# Mutations at an antibody interface with a Ras-associating domain

A loop asparagine, contacted by both antibody chains, marks the site on the target, a Ras-associating domain-containing protein from Neoptera. The binder is an antibody Fv. All structures here are modelled, and every statement about binding is a prediction drawn from them rather than a measurement.

Target sequence: MVPIIVRVICEDVITDVPITPETTCYDVVECCRDPGDDLCNLVQIWRNYERILRSEDKPLEILQEWGPQQDEVKFVLRYTVLSKPDNLVKSEILINAK

Starting design: VH: QVQLQQSGPEVVKPGASVKMSCKASGYTFTSYYMHWVRQKPGQGLDWIGYINLYDGSTDYDEKFKGKATLTSDTSTSTAYMELSSLRSEDTAVYYCARPLPDPDISGIIGYWGQGTLVTVSS VL: DIVMTQSPDSLAVSLGERVTMNCKSSQSLYLKPFKQNLLAWYQQKPGQSPKLLIYWASTRESGVPDRFSGSGSGTDFTLTISSVQAEDVAVYYCQQSLGDHTFGGGTKLEIK

Structure prediction before any mutation:
């Protein structure tokens, strides 16, 4: 069986994470972060649209929703250092809090 | 309050380059993309491209690749656009514009600068 | 390339009249992961910068009067002004952001 890979970008570092239908975004973040790192988010980026993914979201389901456009989607690991607009708190699920 | 203050009008000769600025205030500069849009006299709006101010990456409409270059200086909260090899048909108002604050709508342009008029004449 | 076609090119109406204007795209603007149509409407008054009115085809931006409404899906979209006022004299643009962020050619609204 050929494994499905999610490419995760952090600054200039790329990590290819093998996934299954049961793999969560929490699992992907844990594969990519170093022990002791600060809180971080997995961000789905399509063109100029960004979405902070929840810990329970499943990358394979996300890719399936994108369908033919999935090759245009980037997954970026971002450590929380930015000021947030008031309404972003509702969408921020701290991946390390899972 | 969100403000985008663009540099003043430019009059240049054909073949020259121009670099205009868009100074942002009232929000965290690096949290938002910056879009650029052209409007020729008496005509509609042409999307030029954007810069992701978090990581510096850019995307351009095909007709502006090689013509426009988008950069920024985060220390001054200023975005720049350089236009090269100017011709008379490049005479236009050039706007910078910022998306709405919600991540799910971050690609929707919500706030516009006042525009920079560039006039290319001999 | 996604082509955006607006109609009519111009309108002249009396104060208080209901106005509709159309925007058609060459491809569906519905993006399933967002469950939204990536279509926005902008107002540009004479001598001013554009101002966002409507996004996601039908969501009114904060501060926009409720006489402005957007409708449609897929490839066919409509901006409606329920009762035109003098300050509504402007050019109205639709924009898609599914592809290369193209704008329509605009519809000019005048008061007769």
């Amino acid at each position: 069986m050929v494994p499905i890979i999610v490419r995760v970008i952090c600054e200039d570092v790329i990590t290819d994470v093998p996934i299954t239908p049961e793999t969560t975004c929490y699992d992907v973040v844990e594969c990519c972060r170093d022990p002791g790192d600060d809180l971080c988010n997995l961000v789905q980026i399509w063109r100029n649209y960004e979405r902070i993914l929840r810990s329970e979201d499943k990358p394979l389901e996300i890719l399936q929703e994108w369908g033919p456009q999935q090759d245009e989607v980037k997954f970026v690991l971002r450590y929380t250092v930015l000021s947030k607009p008031d309404n972003l708190v509702k969408s921020e699920i701290l991946i390390n809090a899972k | 309050q969100v403000q985008l203050q663009q540099s003043g009008p430019e009059v240049v000769k054909p073949g020259a380059s121009v670099k205009m600025s868009c100074k942002a205030s009232g929000y965290t500069f690096t949290s938002y993309y910056m879009h650029w849009v052209r409007q020729k006299p008496g005509q509609g709006l042409d999307w030029i491209g954007y810069i992701n101010l978090y990581d510096g990456s850019t995307d351009y409409d095909e007709k502006f690749k090689g013509k426009a270059t988008l950069t920024s200086d985060t220390s001054t909260s200023t975005a720049y656009m350089e236009l090269s090899s100017l011709r008379s048909e490049d005479t236009a108002v050039y706007y910078c514009a910022r998306p709405l604050p919600d991540p799910d709508i971050s690609g929707i342009i919500g706030y516009w600068g006042q525009g920079t008029l560039v006039t290319v004449s001999s | 390339d996604i082509v955006m076609t607006q109609s009519p090119d111009s309108l002249a109406v009396s104060l208080g009249e209901r106005v509709t204007m159309n925007c058609k795209s060459s491809q569906s603007l519905y993006l399933k992961p967002f469950k939204q149509n990536l279509l926005a409407w902008y107002q540009q008054k004479p001598g001013q910068s554009p101002k966002l009115l409507i996004y996601w085809a039908s969501t009114r931006e904060s501060g926009v009067p409720d006489r402005f409404s957007g409708s449609g899906s897929g490839t066919d979209f409509t901006l409606t002004i329920s009762s035109v006022q003098a300050e509504d004299v402007a050019v109205y643009y639709c924009q898609q952001s599914l592809g290369d962020h193209t704008f329509g050619g605009g519809t000019k609204l005048e008061i007769k």

The prefixes H: and L: mark the binder's heavy and light chains, and target residues have no prefix. Numbering is sequential along each chain. Each variant is compared with the working design, the best so far.

## The N48 loop and its aromatic flank

The first variant pairs H:Y33F with L:L31A, and predicted binding is greatly reduced. In CDR-H1, H:Y33 hydrogen-bonds to E50 and the R47 backbone, while L:L31 in CDR-L1 rests against W46 and W66. The variant has no reliable pose, but the lost hydroxyl and the smaller hydrophobic side chain could both contribute.

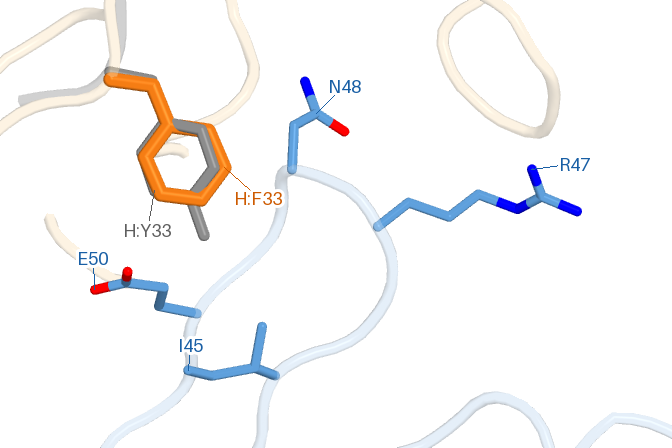
H:Y33F near I45, R47, N48 and E50, with the old side chain gray, the new one orange and target residues blue. Each close-up shows one of several predicted models, with close polar atoms joined by dashes; only those that persist from model to model count as bonds in the text.

With H:Y50F, H:P101L and L:D100G, computed binding drops sharply. Only H:Y50, lying against N48, has a steady contact beforehand. The new arrangement is uncertain, so altered loop shape is as plausible a cause as the missing hydroxyl.

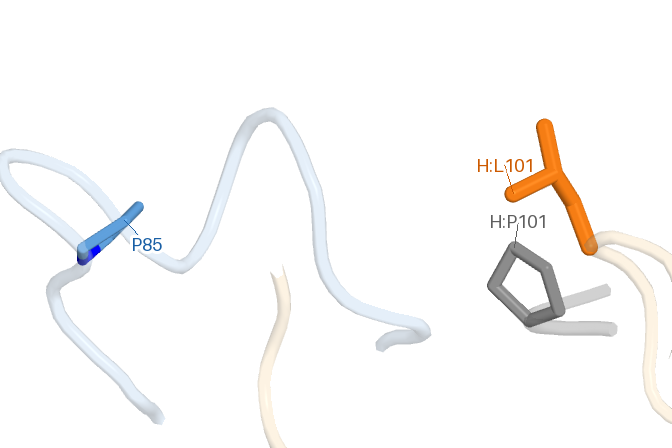
H:P101L with target P85.

H:Y50S with H:P103L is predicted to impair binding. Serine removes the ring beside N48, and leucine replaces a rigid CDR-H3 proline that grazes E50. Either could loosen the fit, which cannot be modelled with confidence.

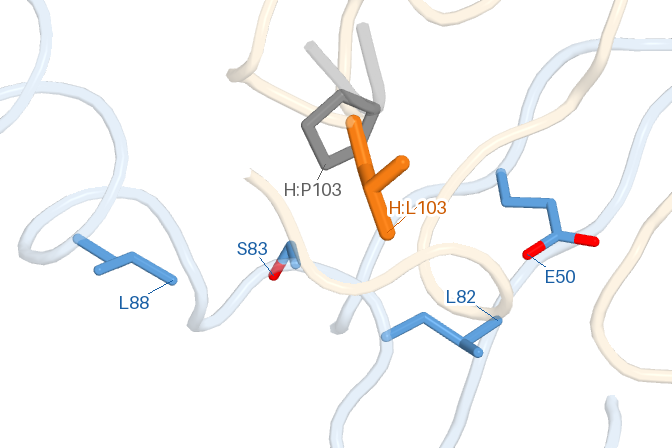
H:P103L with target E50, L82, S83 and L88.

Combining H:Y50S with H:S106Q makes the modelled interaction weaker. H:S106 hydrogen-bonds to the backbone of N48 and E50, and glutamine may be too long for that role. Its placement is unresolved, and its effect cannot be separated from the loss of the tyrosine.

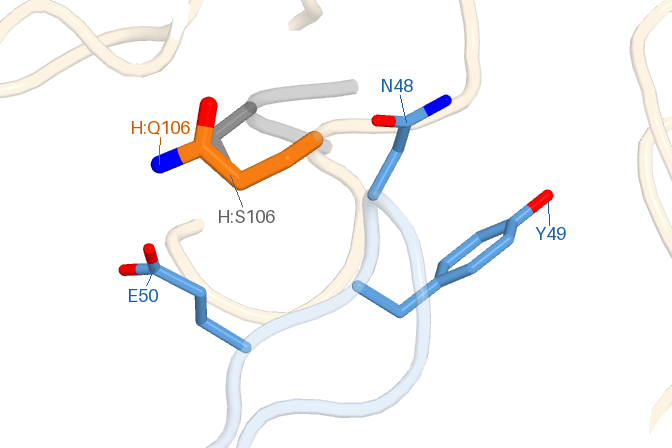
H:S106Q beside target N48, Y49 and E50.

## CDR-H3 and the light chain around Y49

H:P103S with L:S97H leaves predicted binding unchanged. The serine only brushes E50, R51 and I52. In CDR-L3, histidine keeps a hydrogen bond to Y49 and adds packing and a backbone bond, yet these bring no net gain, and neither mutation is kept.

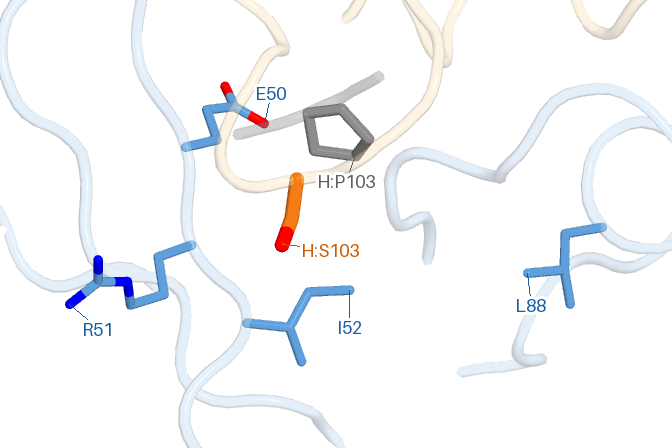
H:P103S with target E50, R51, I52 and L88.

Together, H:S106A, H:G107L and L:S97Y are expected to hurt binding. The original residues all hydrogen-bond to the N48–E50 stretch, H:G107 through its backbone. No dependable pose emerges, but alanine lacks the bonding hydroxyl, and the larger side chains may crowd the loop.

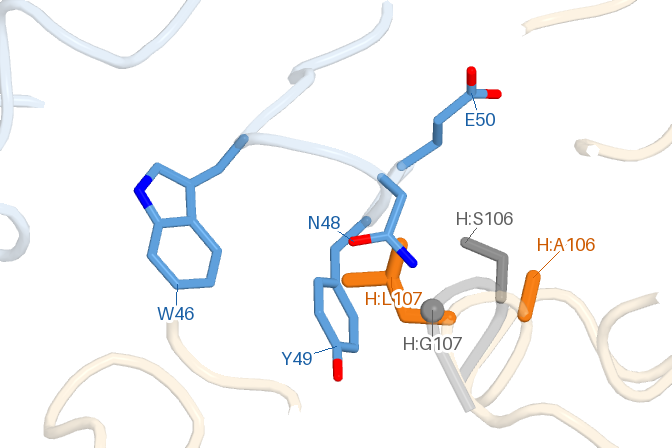
H:G107L and H:S106A laid onto the earlier pose, with W46, N48, Y49 and E50.

For H:Y54I, H:G107S and L:L31Y, computed binding goes far down. The mutations replace a ring against R78, the glycine bonded to N48 and the leucine on W46 and W66. Tyrosine may fit poorly against those tryptophans, although the variant's contacts are unknown.

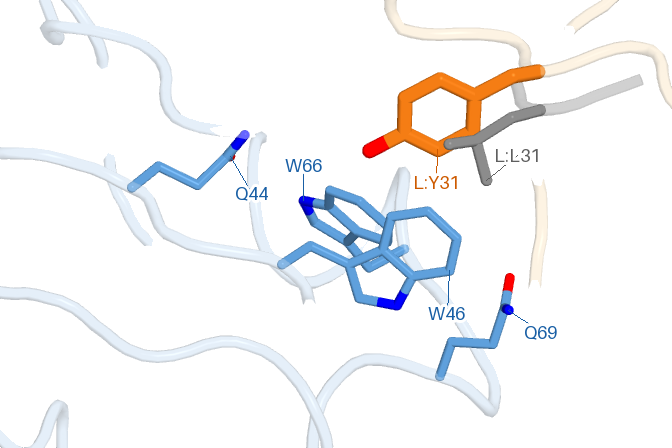
L:L31Y laid onto the earlier pose, with Q44, W46, W66 and Q69.

H:D104G alone reduces predicted binding. The aspartate only skims Y49, E50 and R51, and the variant cannot be placed reliably. Losing a negative charge near R51, or making CDR-H3 more flexible, may account for the decline.

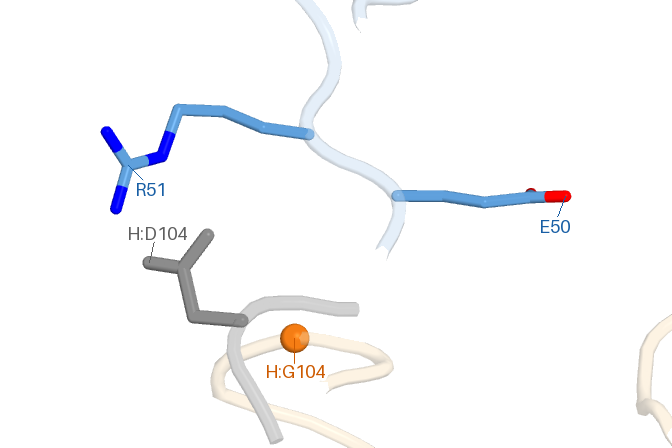
H:D104G laid onto the earlier pose, with E50 and R51.

With H:H35F and L:F34N, the modelled interaction gets much weaker. H:H35 makes marginal contact with N48, whereas L:F34 lies against Y49, R51 and W66. A small amide probably covers that surface poorly, but the pose is doubtful and the heavy-chain mutation may also matter.

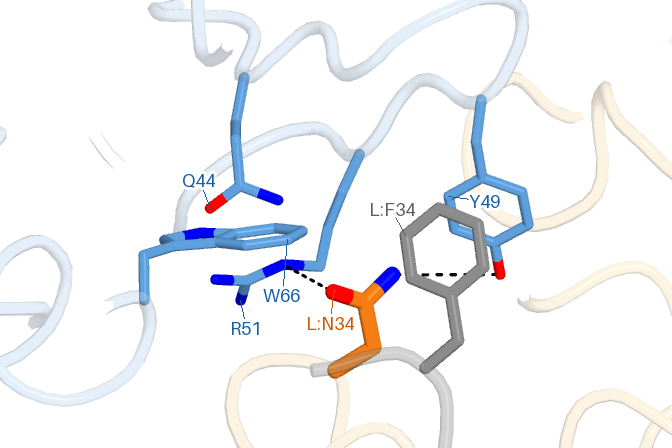
L:F34N with target Q44, Y49, R51 and W66.

## The rim near E65, R47 and R78

L:K32S, L:G99S and L:D100S leave computed binding about level and are not retained. The first two positions lightly touch E65 and R47, respectively, before and after, while the third has no steady contact. Such peripheral positions appear to tolerate serine.

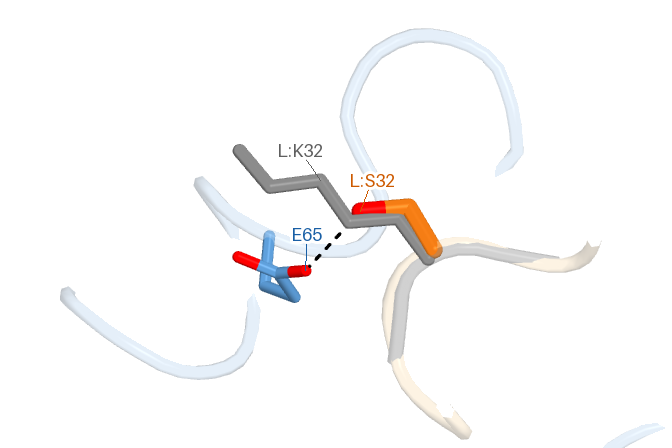
L:K32S near target E65.

Predicted binding is essentially unchanged by H:I108F. Isoleucine grazes Y49, while phenylalanine finds no lasting partner in a shifted pose. The added ring seems to offer nothing, and the starting sequence remains the working design.

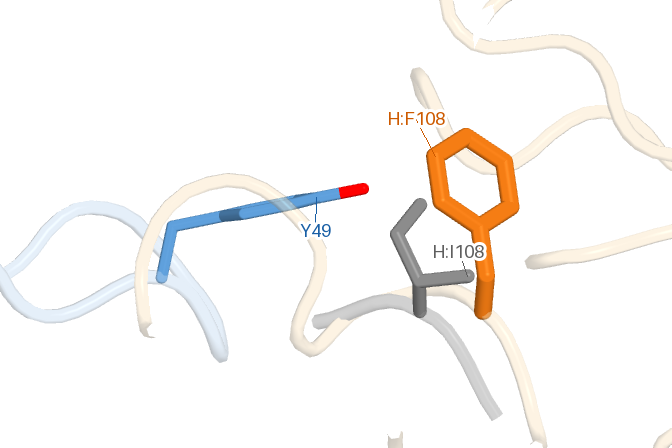
H:I108F with target Y49.

H:Y54R with H:S106T is predicted to improve binding, and both enter the working design. In CDR-H2, arginine lies against R78 as tyrosine did, but brings like charges together. Threonine keeps the hydrogen bond to the E50 backbone and loses that to N48. These contacts do not explain the gain, and neither mutation is tested alone.

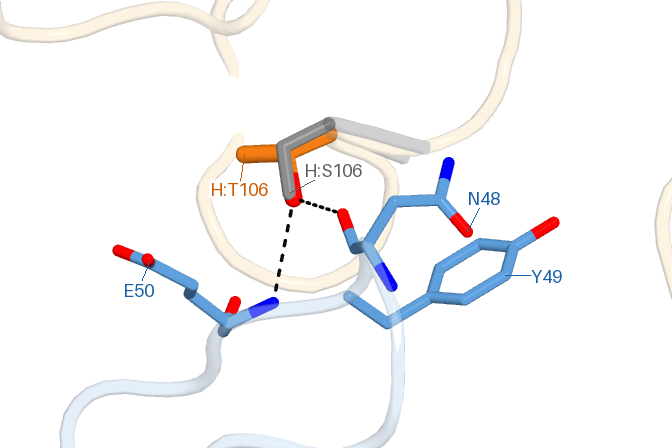
H:S106T beside target N48, Y49 and E50.

## The strand from E50 to I52

H:P103K makes the modelled interaction weaker. Proline lightly contacts E50, R51 and I52, and the lysine variant has no trustworthy pose. A positive charge near R51 may be unfavorable, particularly as serine is tolerated here in an earlier pair.

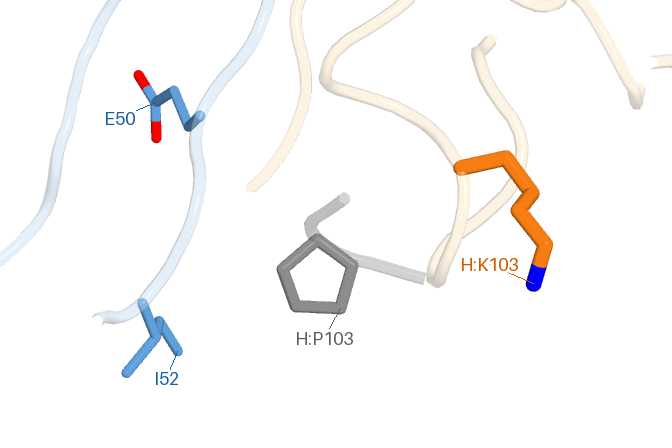
H:P103K laid onto the earlier pose, with E50 and I52.

H:Y33K, L:P33E and L:F34V are expected to hurt binding severely. They replace the tyrosine on N48 and E50, a proline that meets E65 and W66 and bonds to R51 through its backbone, and the phenylalanine on Y49, R51 and W66. The new geometry is unclear, but lost ring packing is a likely cost.

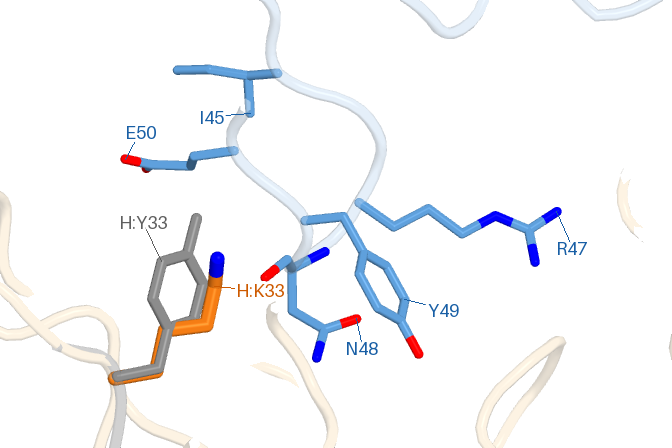
H:Y33K laid onto the earlier pose, with I45, R47, N48, Y49 and E50.

With H:P103D, L:S97N and L:G99S, computed binding goes up greatly, and all three are carried forward. H:D103 lacks even the proline's light contacts, L:N97 keeps only the backbone hydrogen bond to Y49, and L:S99 still just brushes R47. Elsewhere, H:Y33 loses its bond to E50 and L:L98 leaves W46. The contacts do not account for the gain, although longer-range attraction between aspartate and R51 might contribute.

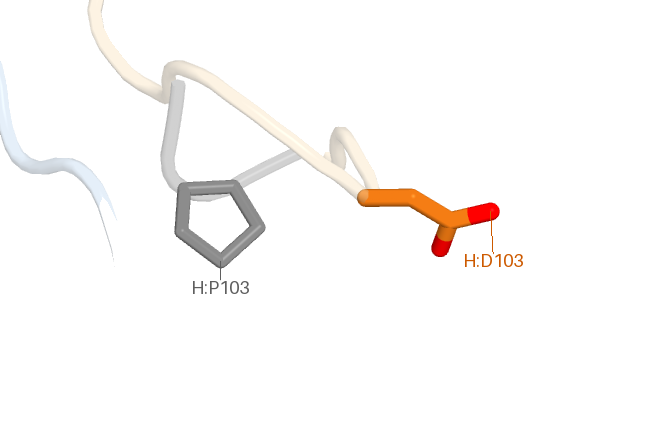
H:P103D, with the old binder laid onto the new pose and no target residue close enough to draw.

H:I105L makes the modelled interaction stronger and joins the working design. Isoleucine rests on Y49 and R51, whereas leucine only grazes Y49. The pose shifts and H:Y33 regains its hydrogen bond to E50, so the benefit probably comes from repositioning the interface.

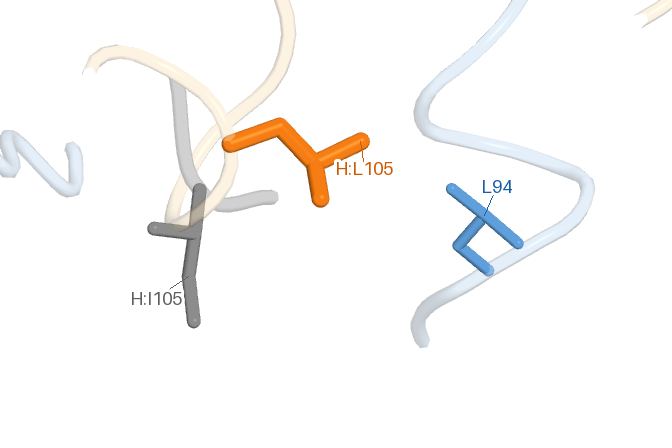
H:I105L, with the old binder laid onto the new pose and target L94 shown.

H:Y33E with H:D104W greatly reduces predicted binding. H:D104 now lies against R51, forms a salt bridge with it and pairs backbone to backbone with E50. Tryptophan cannot make that bridge, and glutamate in place of H:Y33 could repel E50, though no firm pose confirms this.

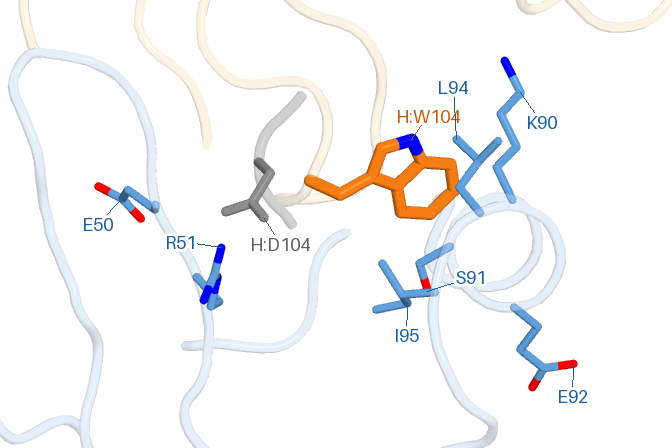
H:D104W laid onto the earlier pose, with E50, R51, K90, S91, E92, L94 and I95.

After H:D104T alone, computed binding falls steeply. Threonine still rests against R51, but the salt bridge and the backbone bond with E50 disappear. Packing by itself appears insufficient here, consistent with the earlier glycine result.

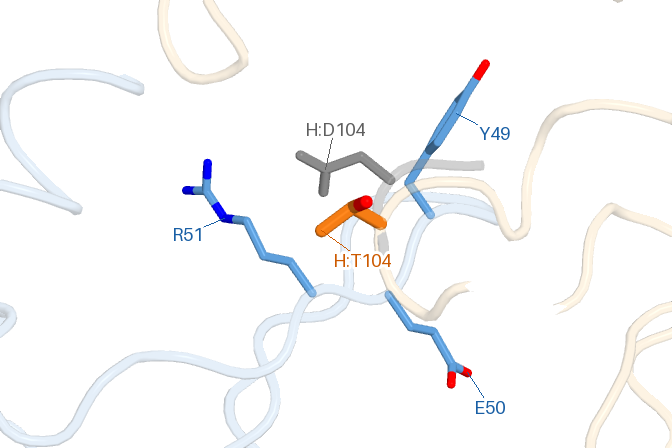
H:D104T with target Y49, E50 and R51.

## The interface as a whole

The best design carries H:Y54R, H:P103D, H:I105L, H:S106T, L:S97N and L:G99S. Its predicted binding is greatly improved over the start, and its interface is modelled with confidence.

Final design: VH: QVQLQQSGPEVVKPGASVKMSCKASGYTFTSYYMHWVRQKPGQGLDWIGYINLRDGSTDYDEKFKGKATLTSDTSTSTAYMELSSLRSEDTAVYYCARPLPDDDLTGIIGYWGQGTLVTVSS VL: DIVMTQSPDSLAVSLGERVTMNCKSSQSLYLKPFKQNLLAWYQQKPGQSPKLLIYWASTRESGVPDRFSGSGSGTDFTLTISSVQAEDVAVYYCQQNLSDHTFGGGTKLEIK

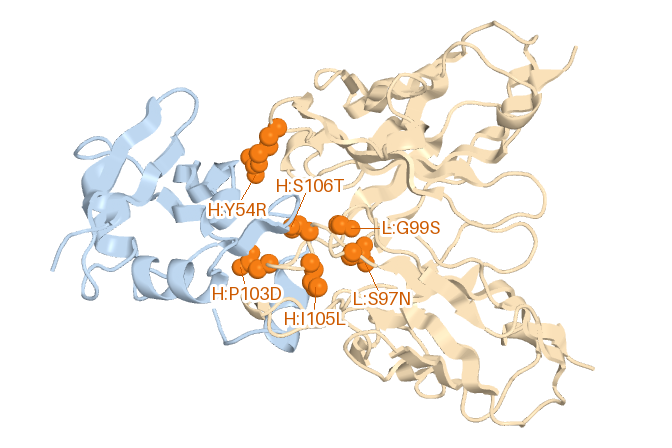
The final complex, with the target pale blue, the binder pale orange and side chains that differ from the start as orange spheres.

The predictions favor an acidic CDR-H3 along the E50–I52 strand. The clearest case is H:D104, which pairs with R51 and for which both single replacements lower predicted binding. In the final model, H:D103 also meets R51 and bonds to the I52 backbone, and H:D102 lies against K90. Leucine is preferred to isoleucine at H:105, and a small hydroxyl side chain at H:106 suits the backbone of N48 and E50.

They also favor keeping the tyrosines H:Y33 and H:Y50 around N48, and the hydrophobic L:L31, L:P33 and L:F34 over W46, Y49 and W66, although this evidence comes only from combined mutations. The changes to avoid are removing the H:D104 carboxylate, placing lysine at H:103 and, less certainly, enlarging H:G107 or stripping side chains from the target's aromatic patch.